# Side-chain substitutions in a nanobody directed at a DUF1330 protein

The surface covered by the nanobody was largely helical, a patch of alanine, leucine, methionine and proline bordered by charged and polar residues. It belonged to the target, a DUF1330 domain-containing protein from Bacteroidota. All structures and binding effects described here were computed, and none was measured.

Target sequence: MNLHNQISPTPDQLKALMALPKDQPVVMLNILKFNGEEGKAAYQRYLQNAMPFVKKSEGKLIWKGKALHTVIGDPDDQPDVFLLVEYPSIAHFLAMVADPGYQEVAKDRTLGLKYGGLIASGKDVAIW

Starting nanobody: EVQLVESGGGLVQAGGSLRLSCVASGIDFDEAFLAWYRQPPGNERDWVATIIEDYPLYADSVKGRFTVSRDNAKNTLYLQMNSLEPEDTATYYCWDAQSKIWGQGTLVTVSS

The predicted pose of the binder on its target:
């Protein structure tokens, strides 16, 4: 998976997200690499200012962790932080992203990240 | 050029109904992220409703009373407002998240 300089979805990625079932819970896996110490500070500011919008969309930060070591994979592209944010549906997530107030605070996300991978995953879905 | 034009606002008594329309041009309406917001006098704009394809979402204050819908053939977003209360008095705006364009707004006044 190549996350180099990836911060925002492409139009096709956004369209594909919109095509997913909208009546099922989703967990958004965030894979974050900060733009140095200034970028880390900007992302912390974004997270603080974005939490009201996450909460308004019934989102929940259910897990966070610091990347300690790449055990398998390319060590030159190790992320800094992982976040799991759960939403009742893709539609709740999309409504937050569409909110003009959220879009304003999200400028600090763009400033903060060297890359910001984002993967929608199913909650409690049979894998096999 | 993206353009959003709201209509349907007016004066109505408490308990009454209104239907707002937002006609969009210059956008790919089928792919658009469109929403209704409102700005009560002297206050910030508040989210009212969003529709993602045919899946609607509502602010708690309007659930059960307002219905958002869309007609792709007419490039029109609707807001059906029932059981109106004086607290619903506001200028109502249509918002397109992709172009970041607001409509001009339509005033709704609910008298007691």
């Amino acid at each position: 998976m190549n996350l180099h300089n990836q911060i925002s979805p492409t139009p096709d990625q956004l369209k594909a997200l919109m095509a997913l079932p909208k009546d099922q819970p989703v967990v958004m896996l965030n894979i974050l690499k900060f733009n140095g110490e200034e970028g880390k500070a900007a992302y912390q500011r974004y997270l603080q200012n974005a939490m009201p919008f996450v909460k308004k969309s019934e989102g929940k930060l259910i897990w966070k962790g610091k990347a300690l070591h790449t055990v398998i994979g390319d060590p030159d592209d190790q992320p800094d932080v992982f976040l799991l944010v759960e939403y009742p549906s893709i539609a709740h997530f999309l409504a937050m992203v569409a909110d003009p107030g959220y879009q304003e605070v999200a400028k600090d996300r763009t400033l903060g990240l060297k890359y910001g991978g984002l993967i929608a995953s199913g909650k409690d879905v049979a894998i096999w | 050029e993206v353009q959003l034009v709201e209509s349907g606002g007016g004066l109505v008594q408490a308990g009454g109904s209104l239907r707002l329309s937002c006609v969009a041009s210059g956008i790919d309406f089928d792919e658009a992220f469109l929403a209704w917001y409102r700005q009560p006098p002297g206050n910030e704009r508040d989210w009212v409703a969003t529709i993602i394809e045919d899946y609607p979402l509502y602010a708690d204050s309007v659930k059960g009373r307002f219905t958002v819908s869309r007609d792709n053939a007419k490039n029109t977003l609707y807001l059906q407002m029932n059981s109106l209360e004086p607290e619903d008095t506001a200028t109502y705006y249509c918002w397109d998240a992709q172009s970041k364009i607001w409509g001009q707004g339509t005033l709704v006044t609910v008298s007691s």

Residues are numbered sequentially along each chain, without an antibody numbering scheme. Each round altered the parent, meaning the best design up to that point, and was compared with it.

## Round 1

Glycine in place of Glu31, in CDR1, left predicted binding about the same, and the parent was kept. The glutamate had only brushed target Lys15 and Met18, and glycine still grazed Met18. So peripheral a side chain probably had little to lose.

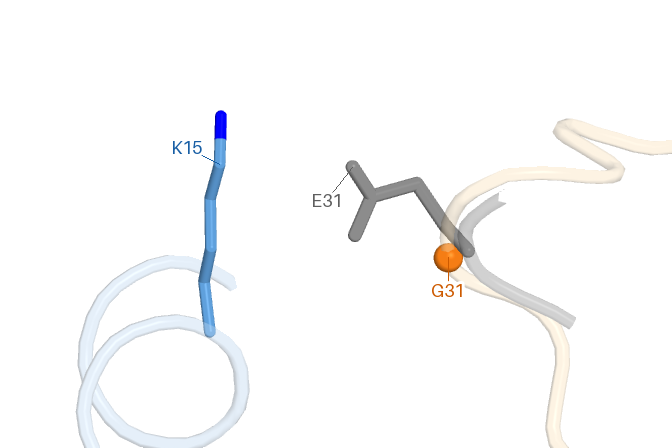
Glycine in place of Glu31 near target Lys15, with the old side chain gray, the new one orange and target residues blue. Dashes in these pictures mark polar contacts in a single prediction; the description keeps to bonds found in a majority of the models.

## Round 2

With leucine in place of Tyr55, in CDR2, the variant was probably a weaker binder than the parent and was dropped. Tyrosine had rested against target Lys22 and Ala91, whereas the variant could not be placed reliably. A flat ring may cover the lysine's aliphatic stem better than a branched chain does.

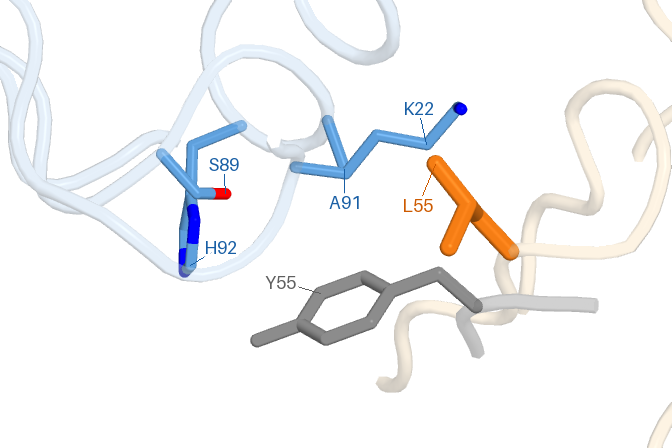
Leucine in place of Tyr55, with target Lys22, Ser89, Ala91 and His92.

## Round 3

Valine in place of Ile52 (CDR2) and serine in place of Ala97 (CDR3) together appeared to improve binding in the model, giving a new parent. Valine kept target Lys22 and Ala91 but not Leu94. Serine, like alanine, lay against target Ala98 and made a backbone hydrogen bond to Gln103. Binder Glu31 gained a salt bridge to target Lys15. Neither substitution could be credited alone.

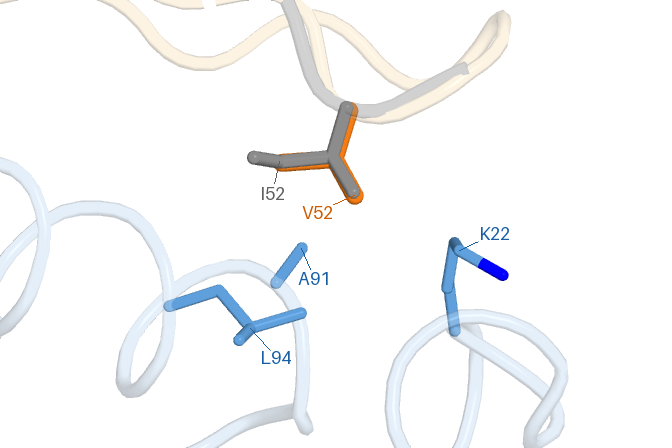
Valine in place of Ile52, with target Lys22, Ala91 and Leu94.

## Round 4

Introducing aspartate in place of Ser97 gave much looser predicted binding, so serine stayed. Serine's contacts with target Ala98 and Gln103 gave way to an uncertain binding geometry. A carboxylate beside the alanine would plausibly shed water without finding a compensating charge.

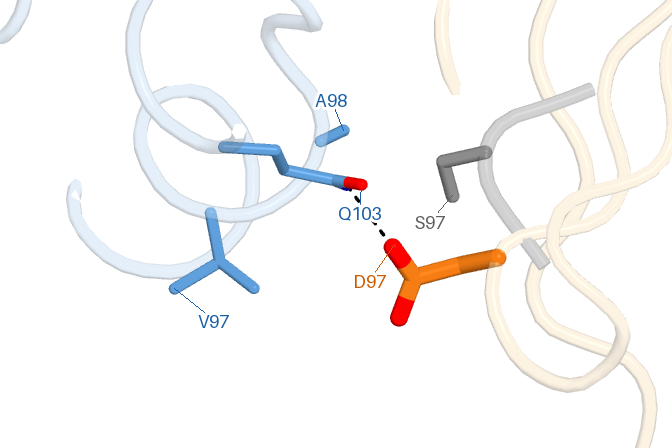
Aspartate in place of Ser97, with target Val97, Ala98 and Gln103.

## Round 5

For glutamine in place of Leu57, in CDR2, predicted affinity was severely compromised, and the parent stood. Leucine had packed against target Ala91 and His92, but no dependable complex emerged with glutamine. Its polar amide probably suited this contact poorly.

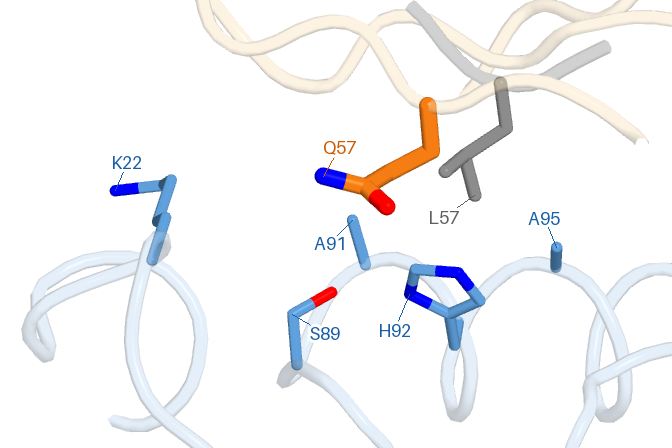
Glutamine in place of Leu57, with target Ala91, His92 and Ala95.

## Round 6

After substitution of leucine for Glu31 and phenylalanine for Leu57, computed affinity was lower, and neither was retained. Leu31 traded the salt bridge to target Lys15 for packing against Pro11, Leu14 and Lys15. Phe57 added target Ala95 to the existing contacts. However, binder Tyr37 lost its hydrogen bond to target Asp99, and binder Thr50 left Ala95. The extra nonpolar contact may have come at the expense of fit elsewhere, although the two effects were not separable.

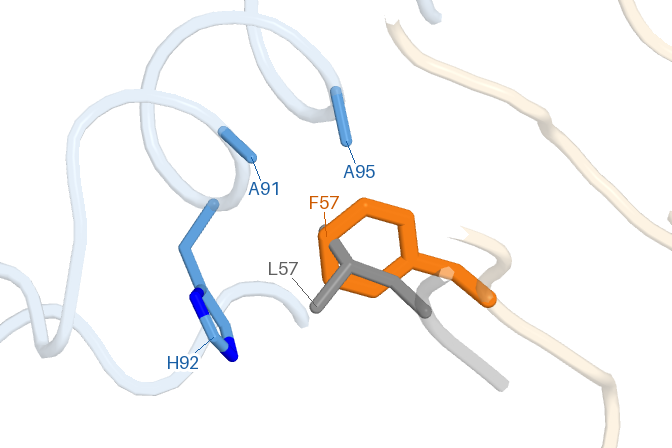
Phenylalanine in place of Leu57, with target Ala91, His92 and Ala95.

## Round 7

Swapped into the parent, arginine in place of Tyr55 greatly impaired modelled binding and was discarded. Arginine still touched target Lys22 and Ala91 and added a salt bridge to Asp23, while binder Val52 lost Lys22. The new ion pair apparently could not offset losing the ring or placing a positive charge beside lysine.

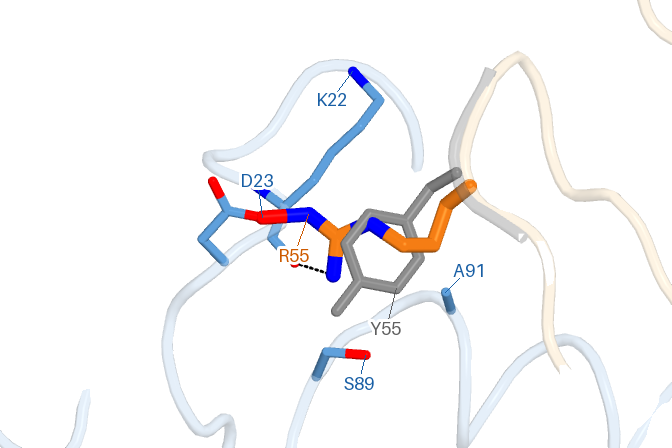
Arginine in place of Tyr55, with target Lys22, Asp23 and Ala91.

## Round 8

Against the parent, the variant with leucine in place of Val52 was predicted to bind more weakly, so valine remained. Leucine held target Ala91 and reached Leu94 but gave up Lys22. The site may prefer a compact side chain branched near the backbone.

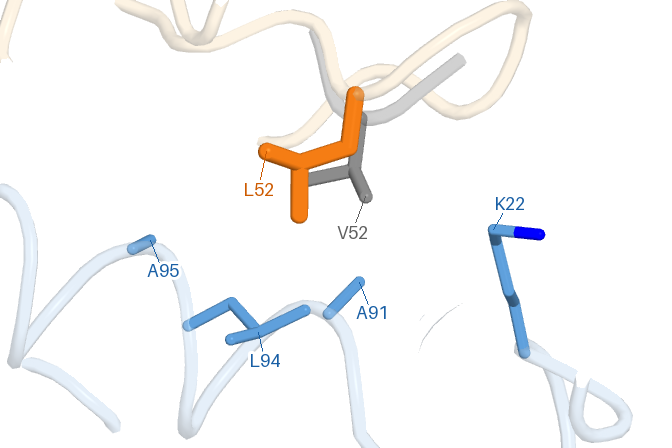
Leucine in place of Val52, with target Lys22, Ala91 and Leu94.

## Round 9

In the model, valine in place of Lys100, in CDR3, left the nanobody far worse at binding and was not adopted. Lysine had only skimmed target Gln103, yet the variant's placement was unreliable. That marginal contact did not explain so large a loss.

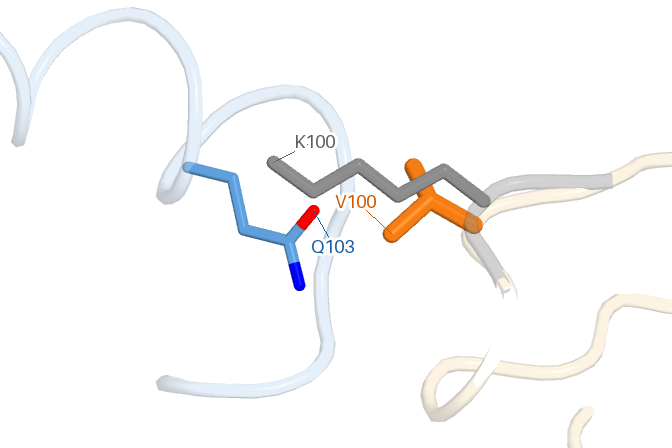
Valine in place of Lys100 near target Gln103, with the variant laid onto the earlier design's pose.

## Round 10

Introducing tyrosine in place of Leu57 loosened predicted binding sharply, leaving the parent unchanged. Leucine's fit against target Ala91 and His92 was replaced by no convincing arrangement. Together with the phenylalanine variant, this suggested limited room for an aromatic ring.

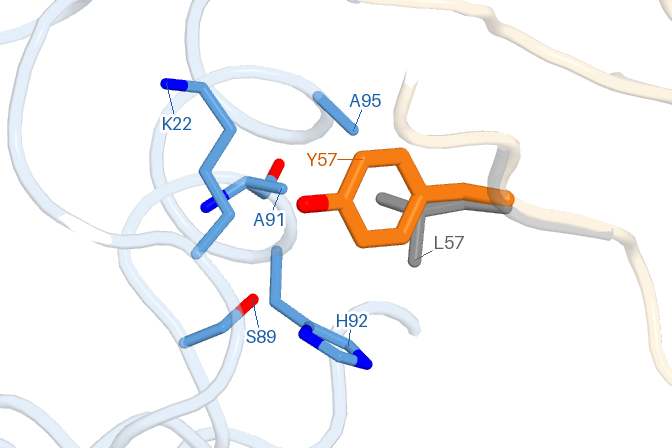
Tyrosine in place of Leu57 near target Ala91, His92 and Ala95, with the variant laid onto the earlier design's pose.

## Round 11

For phenylalanine in place of Val52 combined with aspartate in place of Glu53, predicted affinity was reduced, and both were set aside. Phenylalanine added target Leu94 to valine's contacts. Aspartate preserved the salt bridge to target Lys22 but lacked glutamate's packing against it, and binder Thr50 lost target Ala95. Either the bulkier ring or the shorter acid could have been responsible.

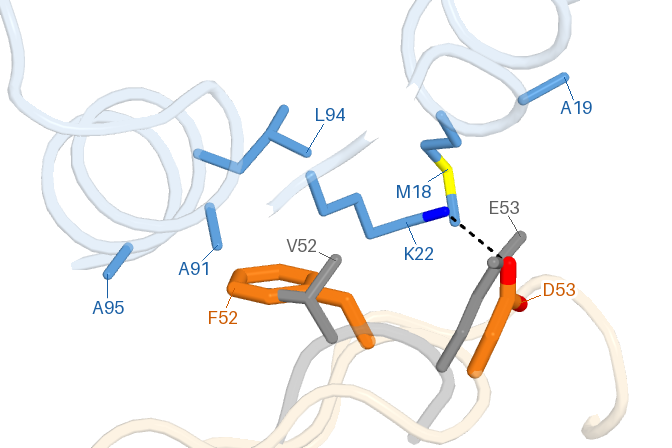
Phenylalanine in place of Val52 and aspartate in place of Glu53, with target Lys22, Ala91, Leu94 and Ala95.

## Round 12

After glutamine replaced Glu31 and methionine replaced Trp95 (CDR3), computed affinity was far lower, and the parent was retained. Glutamate had paired with target Lys15, while tryptophan had packed against target Pro100 and hydrogen-bonded to the Ala98 backbone. The variant had no trustworthy pose. Methionine lacks both the ring and its hydrogen-bond donor, making it the likelier cause, though it was not tested alone.

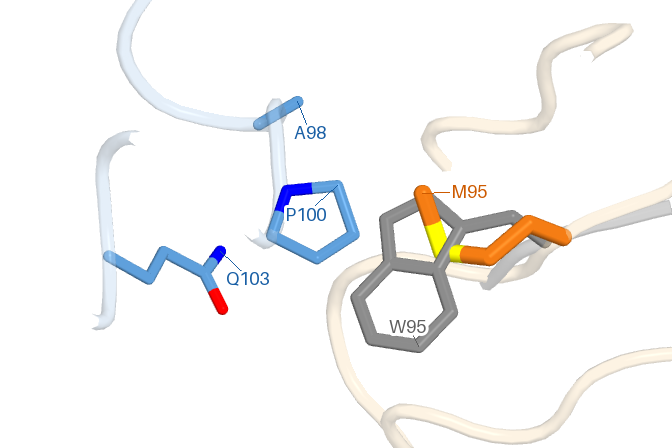
Methionine in place of Trp95, with target Ala98, Pro100 and Gln103.

## Round 13

Swapped into the parent, isoleucine in place of Phe33, in CDR1, boosted predicted binding and was carried forward. Isoleucine kept phenylalanine's contacts with target Met18 and Leu94 and also touched Ala98. Binder Leu57 gained target Ala95, although binder Val52 lost target Lys22. The smaller hydrophobic side chain may have let the surfaces settle together more closely.

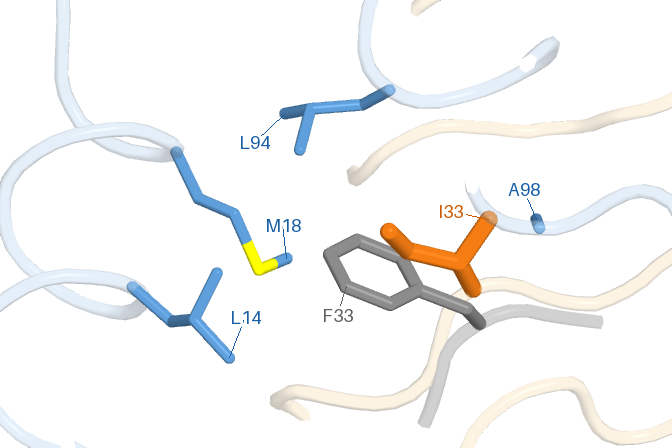
Isoleucine in place of Phe33, with target Met18, Leu94 and Ala98.

## Round 14

With proline in place of Glu31, the variant was probably as good a binder as the parent, which was kept. In this parent, glutamate merely packed against target Lys15, and proline made no consistent contact. Binder Ala32 gained target Met18, while the contact of Leu57 with target Ala95 and the hydrogen bond from binder Ser97 disappeared. Position 31 again seemed to contribute little.

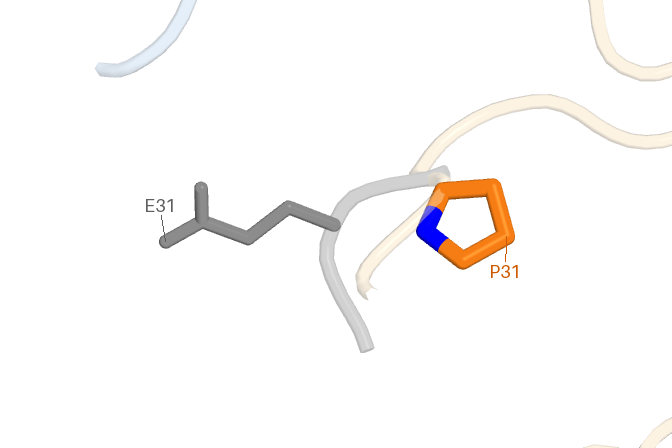
Proline in place of Glu31, with the old binder laid onto the new pose and no target residue close enough to draw.

## Round 15

In the model, valine in place of Leu57 left the nanobody better at binding, and the variant became the parent. Valine covered the same target residues, Ala91, His92 and Ala95, with less bulk. In the binder's framework, Tyr37 gained packing against target Asp99 and Lys63 formed a salt bridge to target Glu58, while Ser97 in CDR3 lost its backbone hydrogen bond. A shorter nonpolar side chain plausibly allowed the framework to approach.

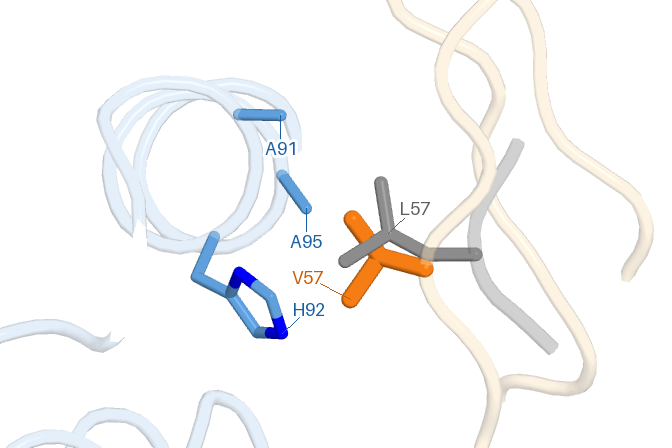
Valine in place of Leu57, with target Ala91, His92 and Ala95.

## Round 16

Introducing proline in place of Ser97 held predicted binding roughly steady, and serine was kept. Both residues packed against target Ala98, and binder Glu53 gained contact with target Met18. The position appeared to accept a compact, uncharged residue without needing a hydroxyl.

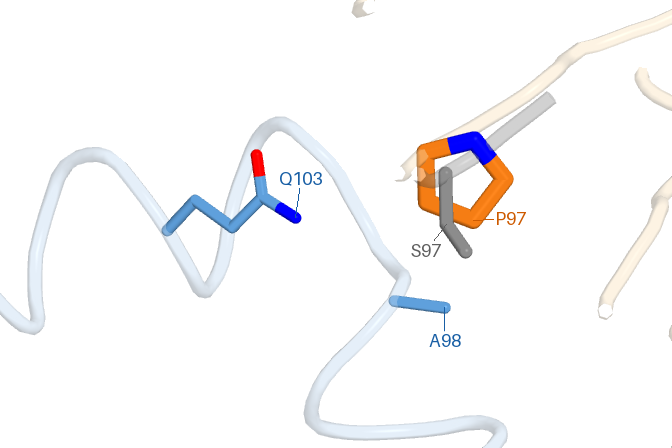
Proline in place of Ser97, with target Ala98 and Gln103.

## The final design and the target's preferences

The best design came from round 15 and carried Ile33, Val52, Val57 and Ser97. It was predicted to bind far better than the starting nanobody, with a confidently modelled interface.

Final nanobody: EVQLVESGGGLVQAGGSLRLSCVASGIDFDEAILAWYRQPPGNERDWVATIVEDYPVYADSVKGRFTVSRDNAKNTLYLQMNSLEPEDTATYYCWDSQSKIWGQGTLVTVSS

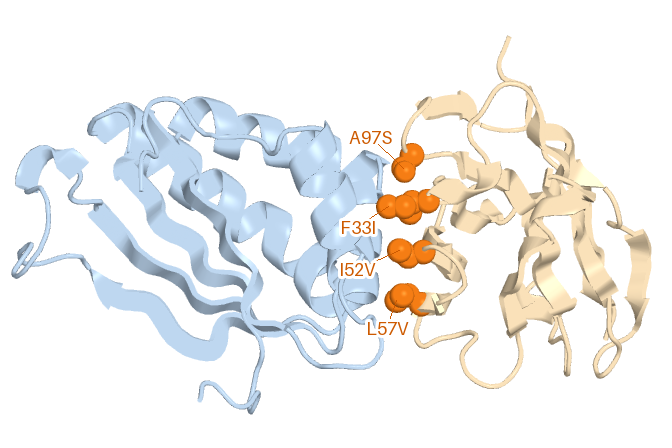
The whole final complex, with the target pale blue, the binder pale orange and side chains differing from the start as orange spheres.

The predictions favored compact, branched hydrophobic residues over the target's helical patch: binder Ile33 against Met18 and Leu94, Val52 against Lys22, Ala91 and Leu94, and Val57 against Ala91, His92 and Ala95. They also favored tyrosine at binder position 55, beside target Lys22, and a small uncharged residue at 97, against target Ala98.

Binder Trp95 and Glu53, each changed only in combination, provided the hydrogen bond to the target's Ala98 backbone and the salt bridge to its Lys22. The model also placed binder Tyr37 on target Asp99, Trp102 on Pro100, Thr50 on Ala95 and Lys63 beside Glu58, although none was varied. Binder position 31 tolerated glycine and proline.

The predictions disfavored larger side chains at binder position 52, glutamine or aromatic rings at 57, leucine or arginine at 55, aspartate at 97 and valine at 100. Overall, they favored a close fit to this surface over added bulk or additional contacts.